# Nanobody design against a staphylococcal DUF2922 domain-containing protein

Target, the DUF2922 domain-containing protein from Staphylococcus: MSKTLELIFLNAANKPVKLQIPDLTQDVSEESARNAMNTLLETNALNPTAGKPVAVKSAQIIEKETHIIF

Starting nanobody, numbered sequentially along the chain: QVQLVESGGGPVEAGGSLRLSCAASGRIDSLYFFAWFRQAPGKEREFLSVLTWGGQPFSIADSVKGRFTMSRDPAKITVYLQMNGLKPEDTAVYYCAALDIISNRGYTPGRLSFDWGQGTQVTVSS

This is the structural model for those sequences.
Amino acid sequence: MSKTLELIFLNAANKPVKLQIPDLTQDVSEESARNAMNTLLETNALNPTAGKPVAVKSAQIIEKETHIIF
Amino acid sequence: QVQLVESGGGPVEAGGSLRLSCAASGRIDSLYFFAWFRQAPGKEREFLSVLTWGGQPFSIADSVKGRFTMSRDPAKITVYLQMNGLKPEDTAVYYCAALDIISNRGYTPGRLSFDWGQGTQVTVSS
């Protein structure tokens, strides 16, 4: 089982811009996630391929478990 | 509790290349973002690039796209900024920055609340 932290911003077209952090080993609080996302937006110069993020939308943890059948 | 030390700056002729390094030490197991900024004399600190640890580079500023590349050493907590085709306009103090998303640190608008290195000078002569 692995955990990925996914930070979700919105671009100016109100479409999601996602940043994934794999191999999360520690809990992340709402306050810490919001603080980090706001700090990143404050740079005002992020330009990922999915479009410039302009707002915080959400943060989530994705847990993946693989069960081999054969 | 984390310390960032930049190195690799110095004088270089226009058109030349430099590779900056940023070594992290101290309490580093919760650092998930590393960034490069620069500050030219009389100007505000300018974002250049950000990389998530364990992920791919997330963003690079248009002003340096195609010339600068951010990377990391997967065996160390060290990030790099490869700078090619340097111009006199690239003259600045270059800063490494890191962002901890695990600790419950405060956010202060307008402060760019990263952990900051002390900077390394890059001087590009014409």

All structures and binding effects described here are computed rather than measured.

1. The first candidate puts isoleucine in place of Phe58 in CDR2 and arginine in place of Asn104 in CDR3. Predicted binding is weaker than for the starting design, which remains the current lead. Ile58 loses the ring's contacts with target Leu19 and Pro48, and Arg104 loses hydrogen bonds to target Glu31 and Ser32. Either loss could be responsible.

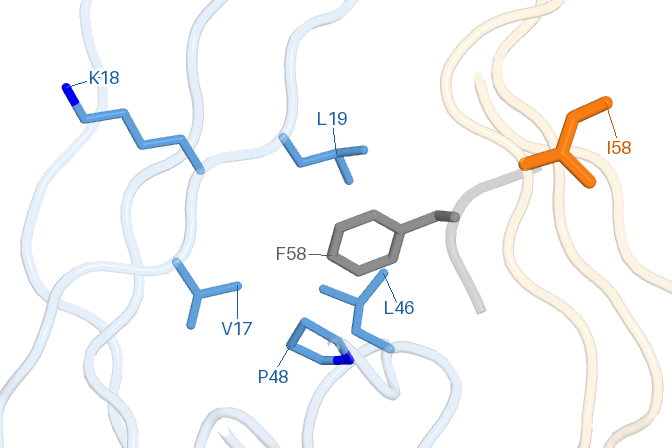
Isoleucine (orange) in place of Phe58 (gray), with target residues including Leu19, Leu46 and Pro48 in blue. These views use one predicted model apiece and draw its polar contacts as dashes; some don't hold up in repeat predictions, and the text doesn't count them.

2. Threonine in place of Tyr107 and aspartate in place of Ser113, both in CDR3, are disfavored by the calculation. The tyrosine lies across Asn35, Asn38 and Thr39 of the target helix, a surface threonine seems too short to cover. Asp113 only grazes the target.

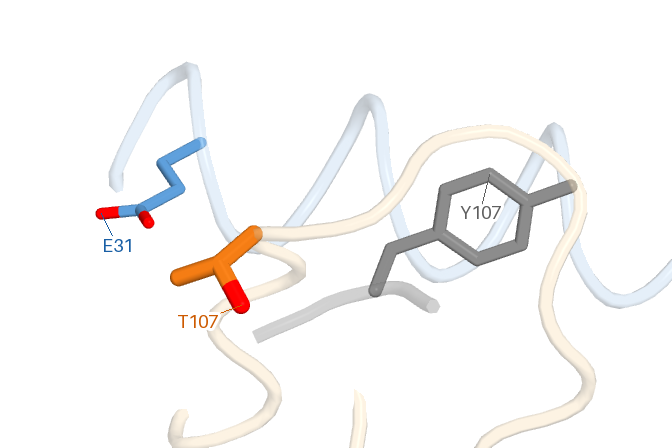
Threonine in place of Tyr107, with the old binder overlaid on the new pose and target Glu31 drawn.

3. With alanine in place of Thr52, methionine in place of Phe58 and lysine in place of Leu112, predicted binding is weaker. In CDR2, Ala52 loses target Leu19, although Met58 still reaches it. In CDR3, Lys112 gives up leucine's packing against target Glu42 and Thr43 and its backbone hydrogen bond to Glu42, forming no lasting salt bridge in return.

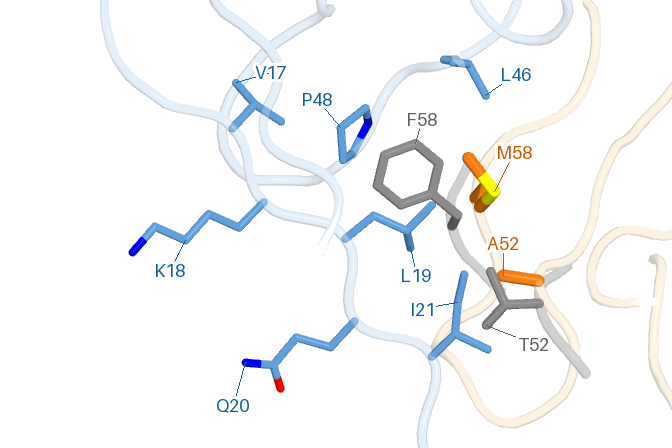
Methionine in place of Phe58 and alanine in place of Thr52, with target Leu19, Ile21 and Leu46.

4. This candidate has glutamine in place of Thr52, tyrosine in place of Gly54 and histidine in place of Ser113. The calculation disfavors it. Gln52 adds a hydrogen bond to the backbone of target Gln20, and Tyr54 rests against target Pro22. However, binder Phe33, Phe47 and Phe58 lose target Leu7, Leu46 and Pro48 respectively, and these nonpolar losses may outweigh the gains.

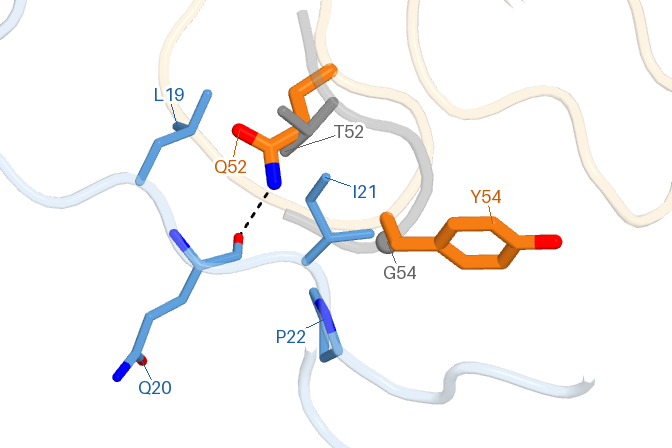
Glutamine in place of Thr52 and tyrosine in place of Gly54, with target Leu19 through Pro22.

5. Threonine in place of Leu112, on its own, weakens predicted binding. The backbone hydrogen bond to target Glu42 disappears, along with close packing against Glu42 and Thr43. Leucine's longer nonpolar side chain probably helps seat this part of CDR3 on the helix.

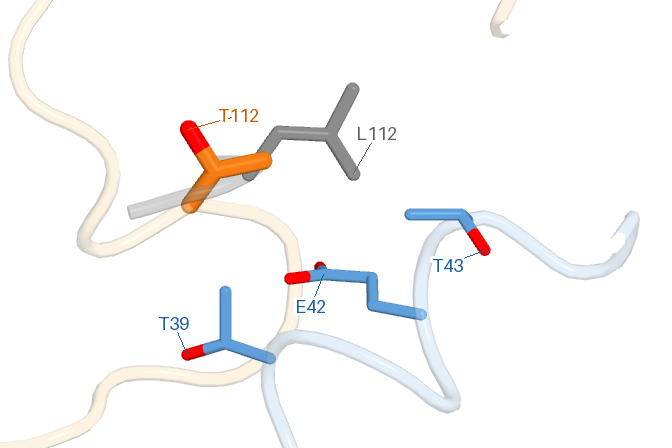
Threonine in place of Leu112, with target Thr39, Glu42 and Thr43.

6. Isoleucine in place of Thr52 and alanine in place of Pro109 make predicted binding much weaker. In the current lead, Thr52 meets target Leu19 and Pro109 brushes target Glu42. The candidate cannot be placed reliably on the target, so contacts cannot explain the drop.

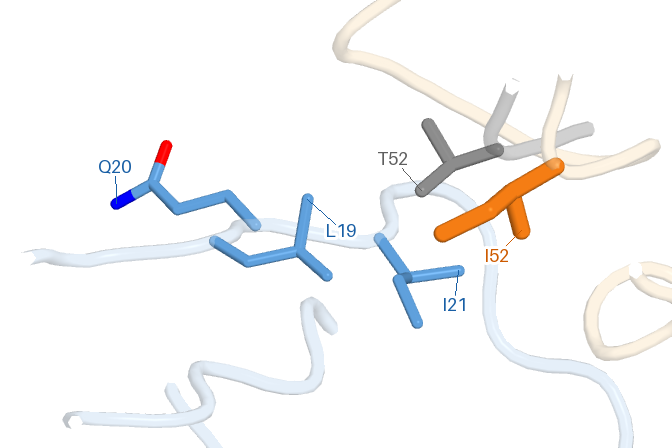
Isoleucine in place of Thr52, with target Leu19, Gln20 and Ile21.

7. CDR3 takes lysine in place of Asn104, serine in place of Leu112 and proline in place of Ser113, and is disfavored by the calculation. Pro113 settles against target Thr39, but Lys104 and Ser112 both disengage. The lost hydrogen bonds to target Glu31, Ser32 and Glu42 suggest a looser hold along the helix.

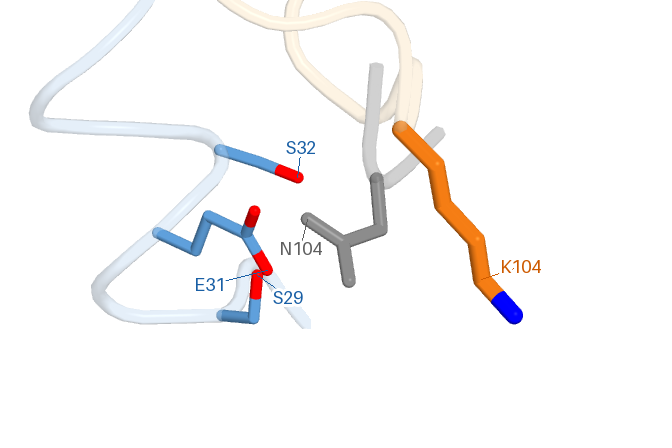
Lysine in place of Asn104, with target Ser29, Glu31 and Ser32.

8. With leucine in place of Phe58, histidine in place of Leu99 and arginine in place of Gly110, predicted binding is far weaker. No dependable model of the complex emerges. In the current lead's CDR3, Leu99 sits against target Ala36, Thr39 and Leu40, and the Gly110 backbone bonds to target Glu42. Polar histidine may suit that largely nonpolar patch poorly, but its effect is not isolated.

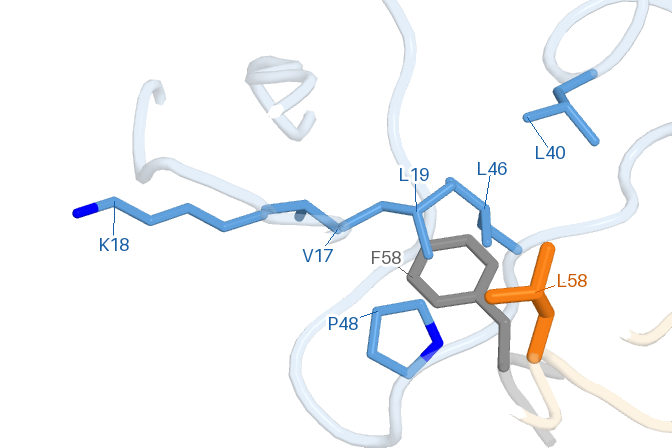
Leucine in place of Phe58, with target Leu19, Leu46 and Pro48.

9. Isoleucine in place of Thr108 and tryptophan in place of Phe114, both in CDR3, give stronger predicted binding, and this becomes the current lead. Trp114 keeps phenylalanine's contacts with target Thr39 and Thr43, extends to Leu40 and hydrogen-bonds to Thr43, as a larger ring with an NH group can. Position 108 only skims target Glu42 before and after, so tryptophan is the likelier contributor, though neither is tested alone.

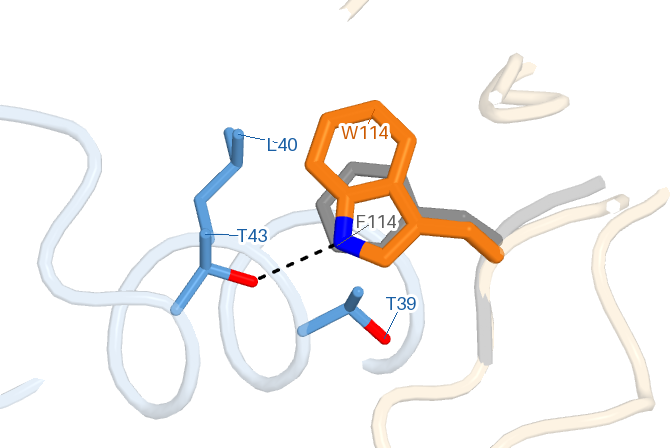
Tryptophan in place of Phe114, with target Thr39, Leu40 and Thr43.

10. Alanine in place of Ile102 and threonine in place of Leu112 weaken predicted binding relative to the new lead. Ala102 still meets target Gln26 but loses the backbone hydrogen bond to target Ser32. Position 112 makes only light contact either way, yet threonine there was already disfavored alone and may contribute again.

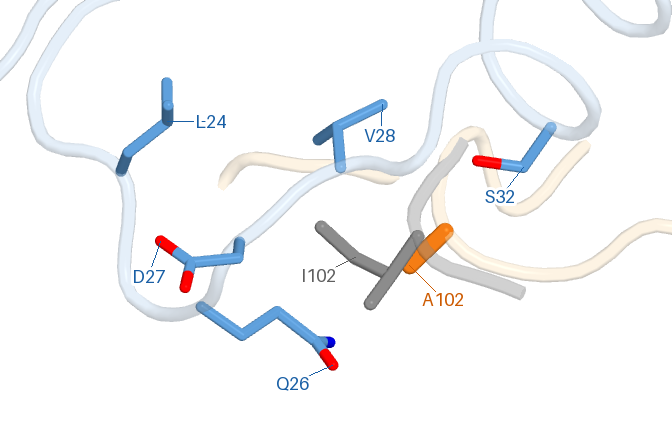
Alanine in place of Ile102, with target Gln26, Val28 and Ser32.

11. Valine in place of Ser113 is disfavored by the calculation. Both side chains merely brush target Thr39. Elsewhere, binder Tyr32 loses target Ile21 and Leu24, and binder Asn104 loses its backbone hydrogen bond to target Ser32. The branched side chain may act indirectly, by shifting the loop.

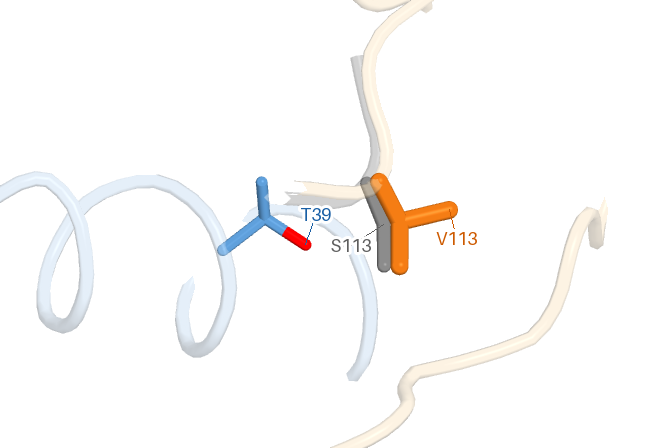
Valine in place of Ser113, with target Thr39.

12. Threonine in place of Leu99 comes with leucine in place of Gly110, and predicted binding is much weaker. The binding mode is too uncertain to assign new contacts. Threonine may underfill the patch at target Ala36, Thr39 and Leu40, or a side chain at 110 may disturb the backbone that bonds to target Glu42. As in candidate 8, the two positions cannot be separated.

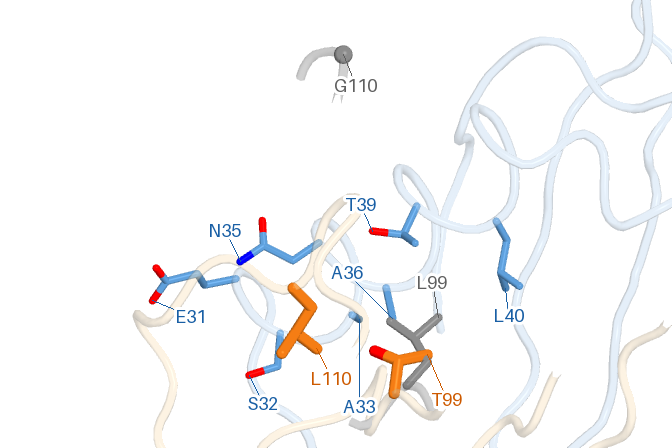
Leucine in place of Gly110 and threonine in place of Leu99, overlaid on the earlier design's pose, with target Ala36, Thr39 and Leu40.

13. This candidate carries arginine in place of Ser103, proline in place of Gly106 and valine in place of Ser113. The calculation strongly disfavors it. The Arg103 backbone bonds to target Ser32 and Val113 presses against target Thr39, while binder Ile101 loses target Leu5 and binder Asn104 loses target Asn35. This mixed exchange does not readily explain so large a drop.

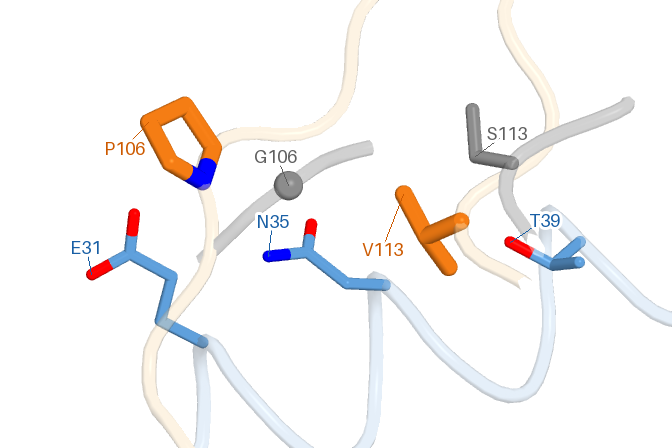
Valine in place of Ser113 and proline in place of Gly106, with target Glu31, Asn35 and Thr39.

14. Alanine in place of Ile102, arginine in place of Ser103 and proline in place of Gly106 are favored by the calculation, and all enter the current lead. Their own contacts, with target Gln26, Ser32 and Asn35, are unchanged. In CDR1, Asp29 gains a hydrogen bond to target Thr25, Ser30 bonds to the backbone of target Asp23, and Leu31 meets target Leu24, while binder Tyr32 and Phe33 lose some packing. A reshaped CDR3 may let CDR1 settle differently. The combination seems to matter, since each replacement also appears in a disfavored candidate.

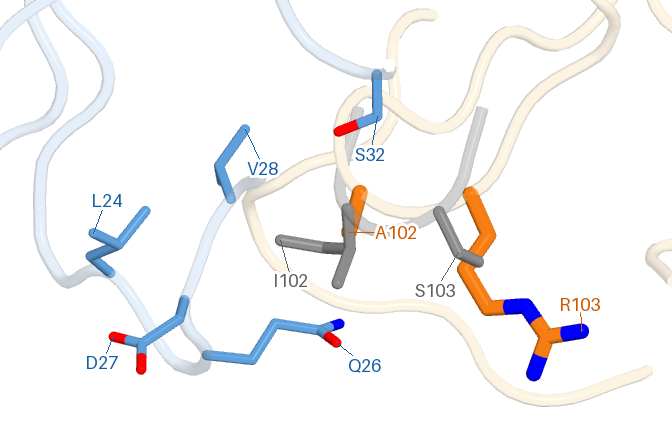
Alanine in place of Ile102 and arginine in place of Ser103, with target Leu24, Gln26 and Ser32.

15. Leucine in place of Phe58, now alone, strengthens predicted binding and is carried forward. Like the phenylalanine in the preceding lead, it lies against target Leu19 and Leu46. An aliphatic side chain may fit between these leucines more comfortably, though the contacts show no clear gain. The result suggests that this replacement was not the main problem in candidate 8.

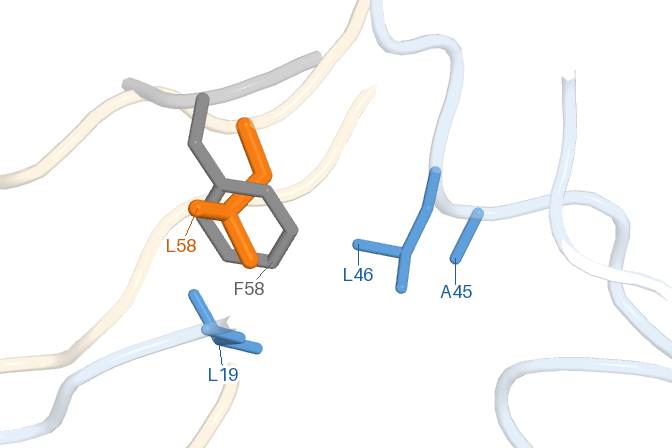
Leucine in place of Phe58, with target Leu19, Ala45 and Leu46.

16. With methionine in place of Leu31 in CDR1 and isoleucine in place of Ser59 in CDR2, predicted binding is far weaker. Met31 keeps target Leu24 and Gln26 but loses Val28. Ile59 has no hydroxyl to bond to the backbone of target Ala45, and neighboring binder Leu58 comes away from target Leu19 and Leu46. Either loop could account for the decline.

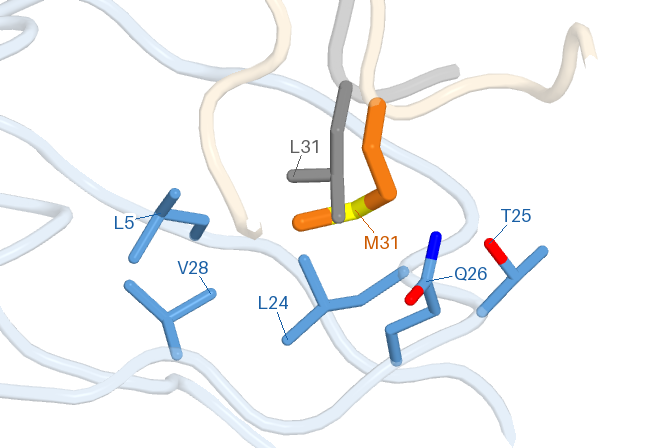
Methionine in place of Leu31, with target Leu24, Gln26 and Val28.

17. Tyrosine in place of Trp114 gives weaker predicted binding. It retains the hydrogen bond to target Thr43 and the contact with Thr39, but not the packing against Leu40 and Thr43. Tryptophan's broad ring therefore appears to supply something the hydrogen bond alone cannot.

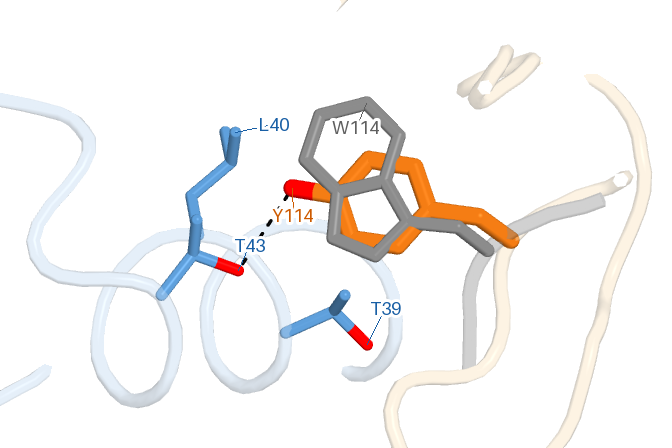
Tyrosine in place of Trp114, with target Thr39, Leu40 and Thr43.

18. Lysine in place of Leu31, leucine in place of Asn104 and tyrosine in place of Arg105 are heavily disfavored by the calculation. Lys31 hydrogen-bonds to target Gln26 but leaves the nonpolar Leu24 and Val28. Leu104 cannot reproduce asparagine's side-chain hydrogen bonds to target Asn35 and the Ser32 backbone. A new backbone bond from Tyr105 to target Asn35 apparently does not compensate.

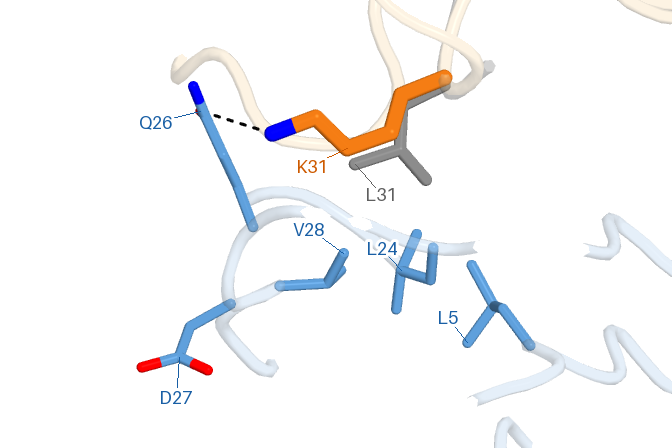
Lysine in place of Leu31, with target Leu24, Gln26 and Val28.

The best design overall is candidate 15, with far stronger predicted binding than the start and a confidently modelled interface. It carries the replacements Leu58, Ala102, Arg103, Pro106, Ile108 and Trp114.

Final nanobody: QVQLVESGGGPVEAGGSLRLSCAASGRIDSLYFFAWFRQAPGKEREFLSVLTWGGQPLSIADSVKGRFTMSRDPAKITVYLQMNGLKPEDTAVYYCAALDIARNRPYIPGRLSWDWGQGTQVTVSS

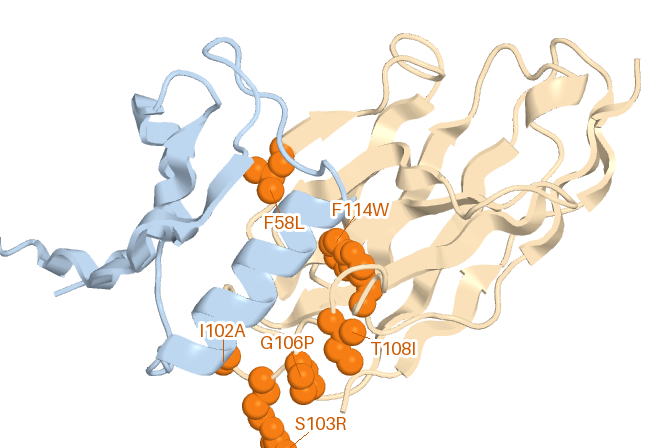
The final complex, with the target in pale blue, the binder in pale orange and side chains that differ from the start as orange spheres.

The predictions favor a binder whose CDR3 covers the target helix from Ser32 to Thr43. Binder Leu99 and Ile101 provide nonpolar packing around target Ala36, Tyr107 lays a ring along the helix, and Trp114 is large enough to reach target Leu40 while bonding to Thr43. The amide of binder Asn104 and the backbone of Gly110 add hydrogen bonds, and binder Leu112 rests against target Glu42.

On either side, the predictions favor leucine at binder position 31, against target Leu24 and Val28, and at 58, against target Leu19 and Leu46. A small hydroxyl side chain at 59 bonds to the target backbone. Binder Phe33, Phe37 and Phe47 complete the nonpolar surface but are never varied.

The calculation argues most directly against threonine at binder position 112, valine at 113 and tyrosine at 114. Replacing Leu99 and Gly110 together is strongly disfavored, and every candidate that alters Leu31, Thr52, Ser59, Asn104 or Tyr107 has weaker predicted binding, although always alongside other replacements. An added hydrogen bond is no guarantee of stronger predicted binding when established nonpolar packing is lost with it.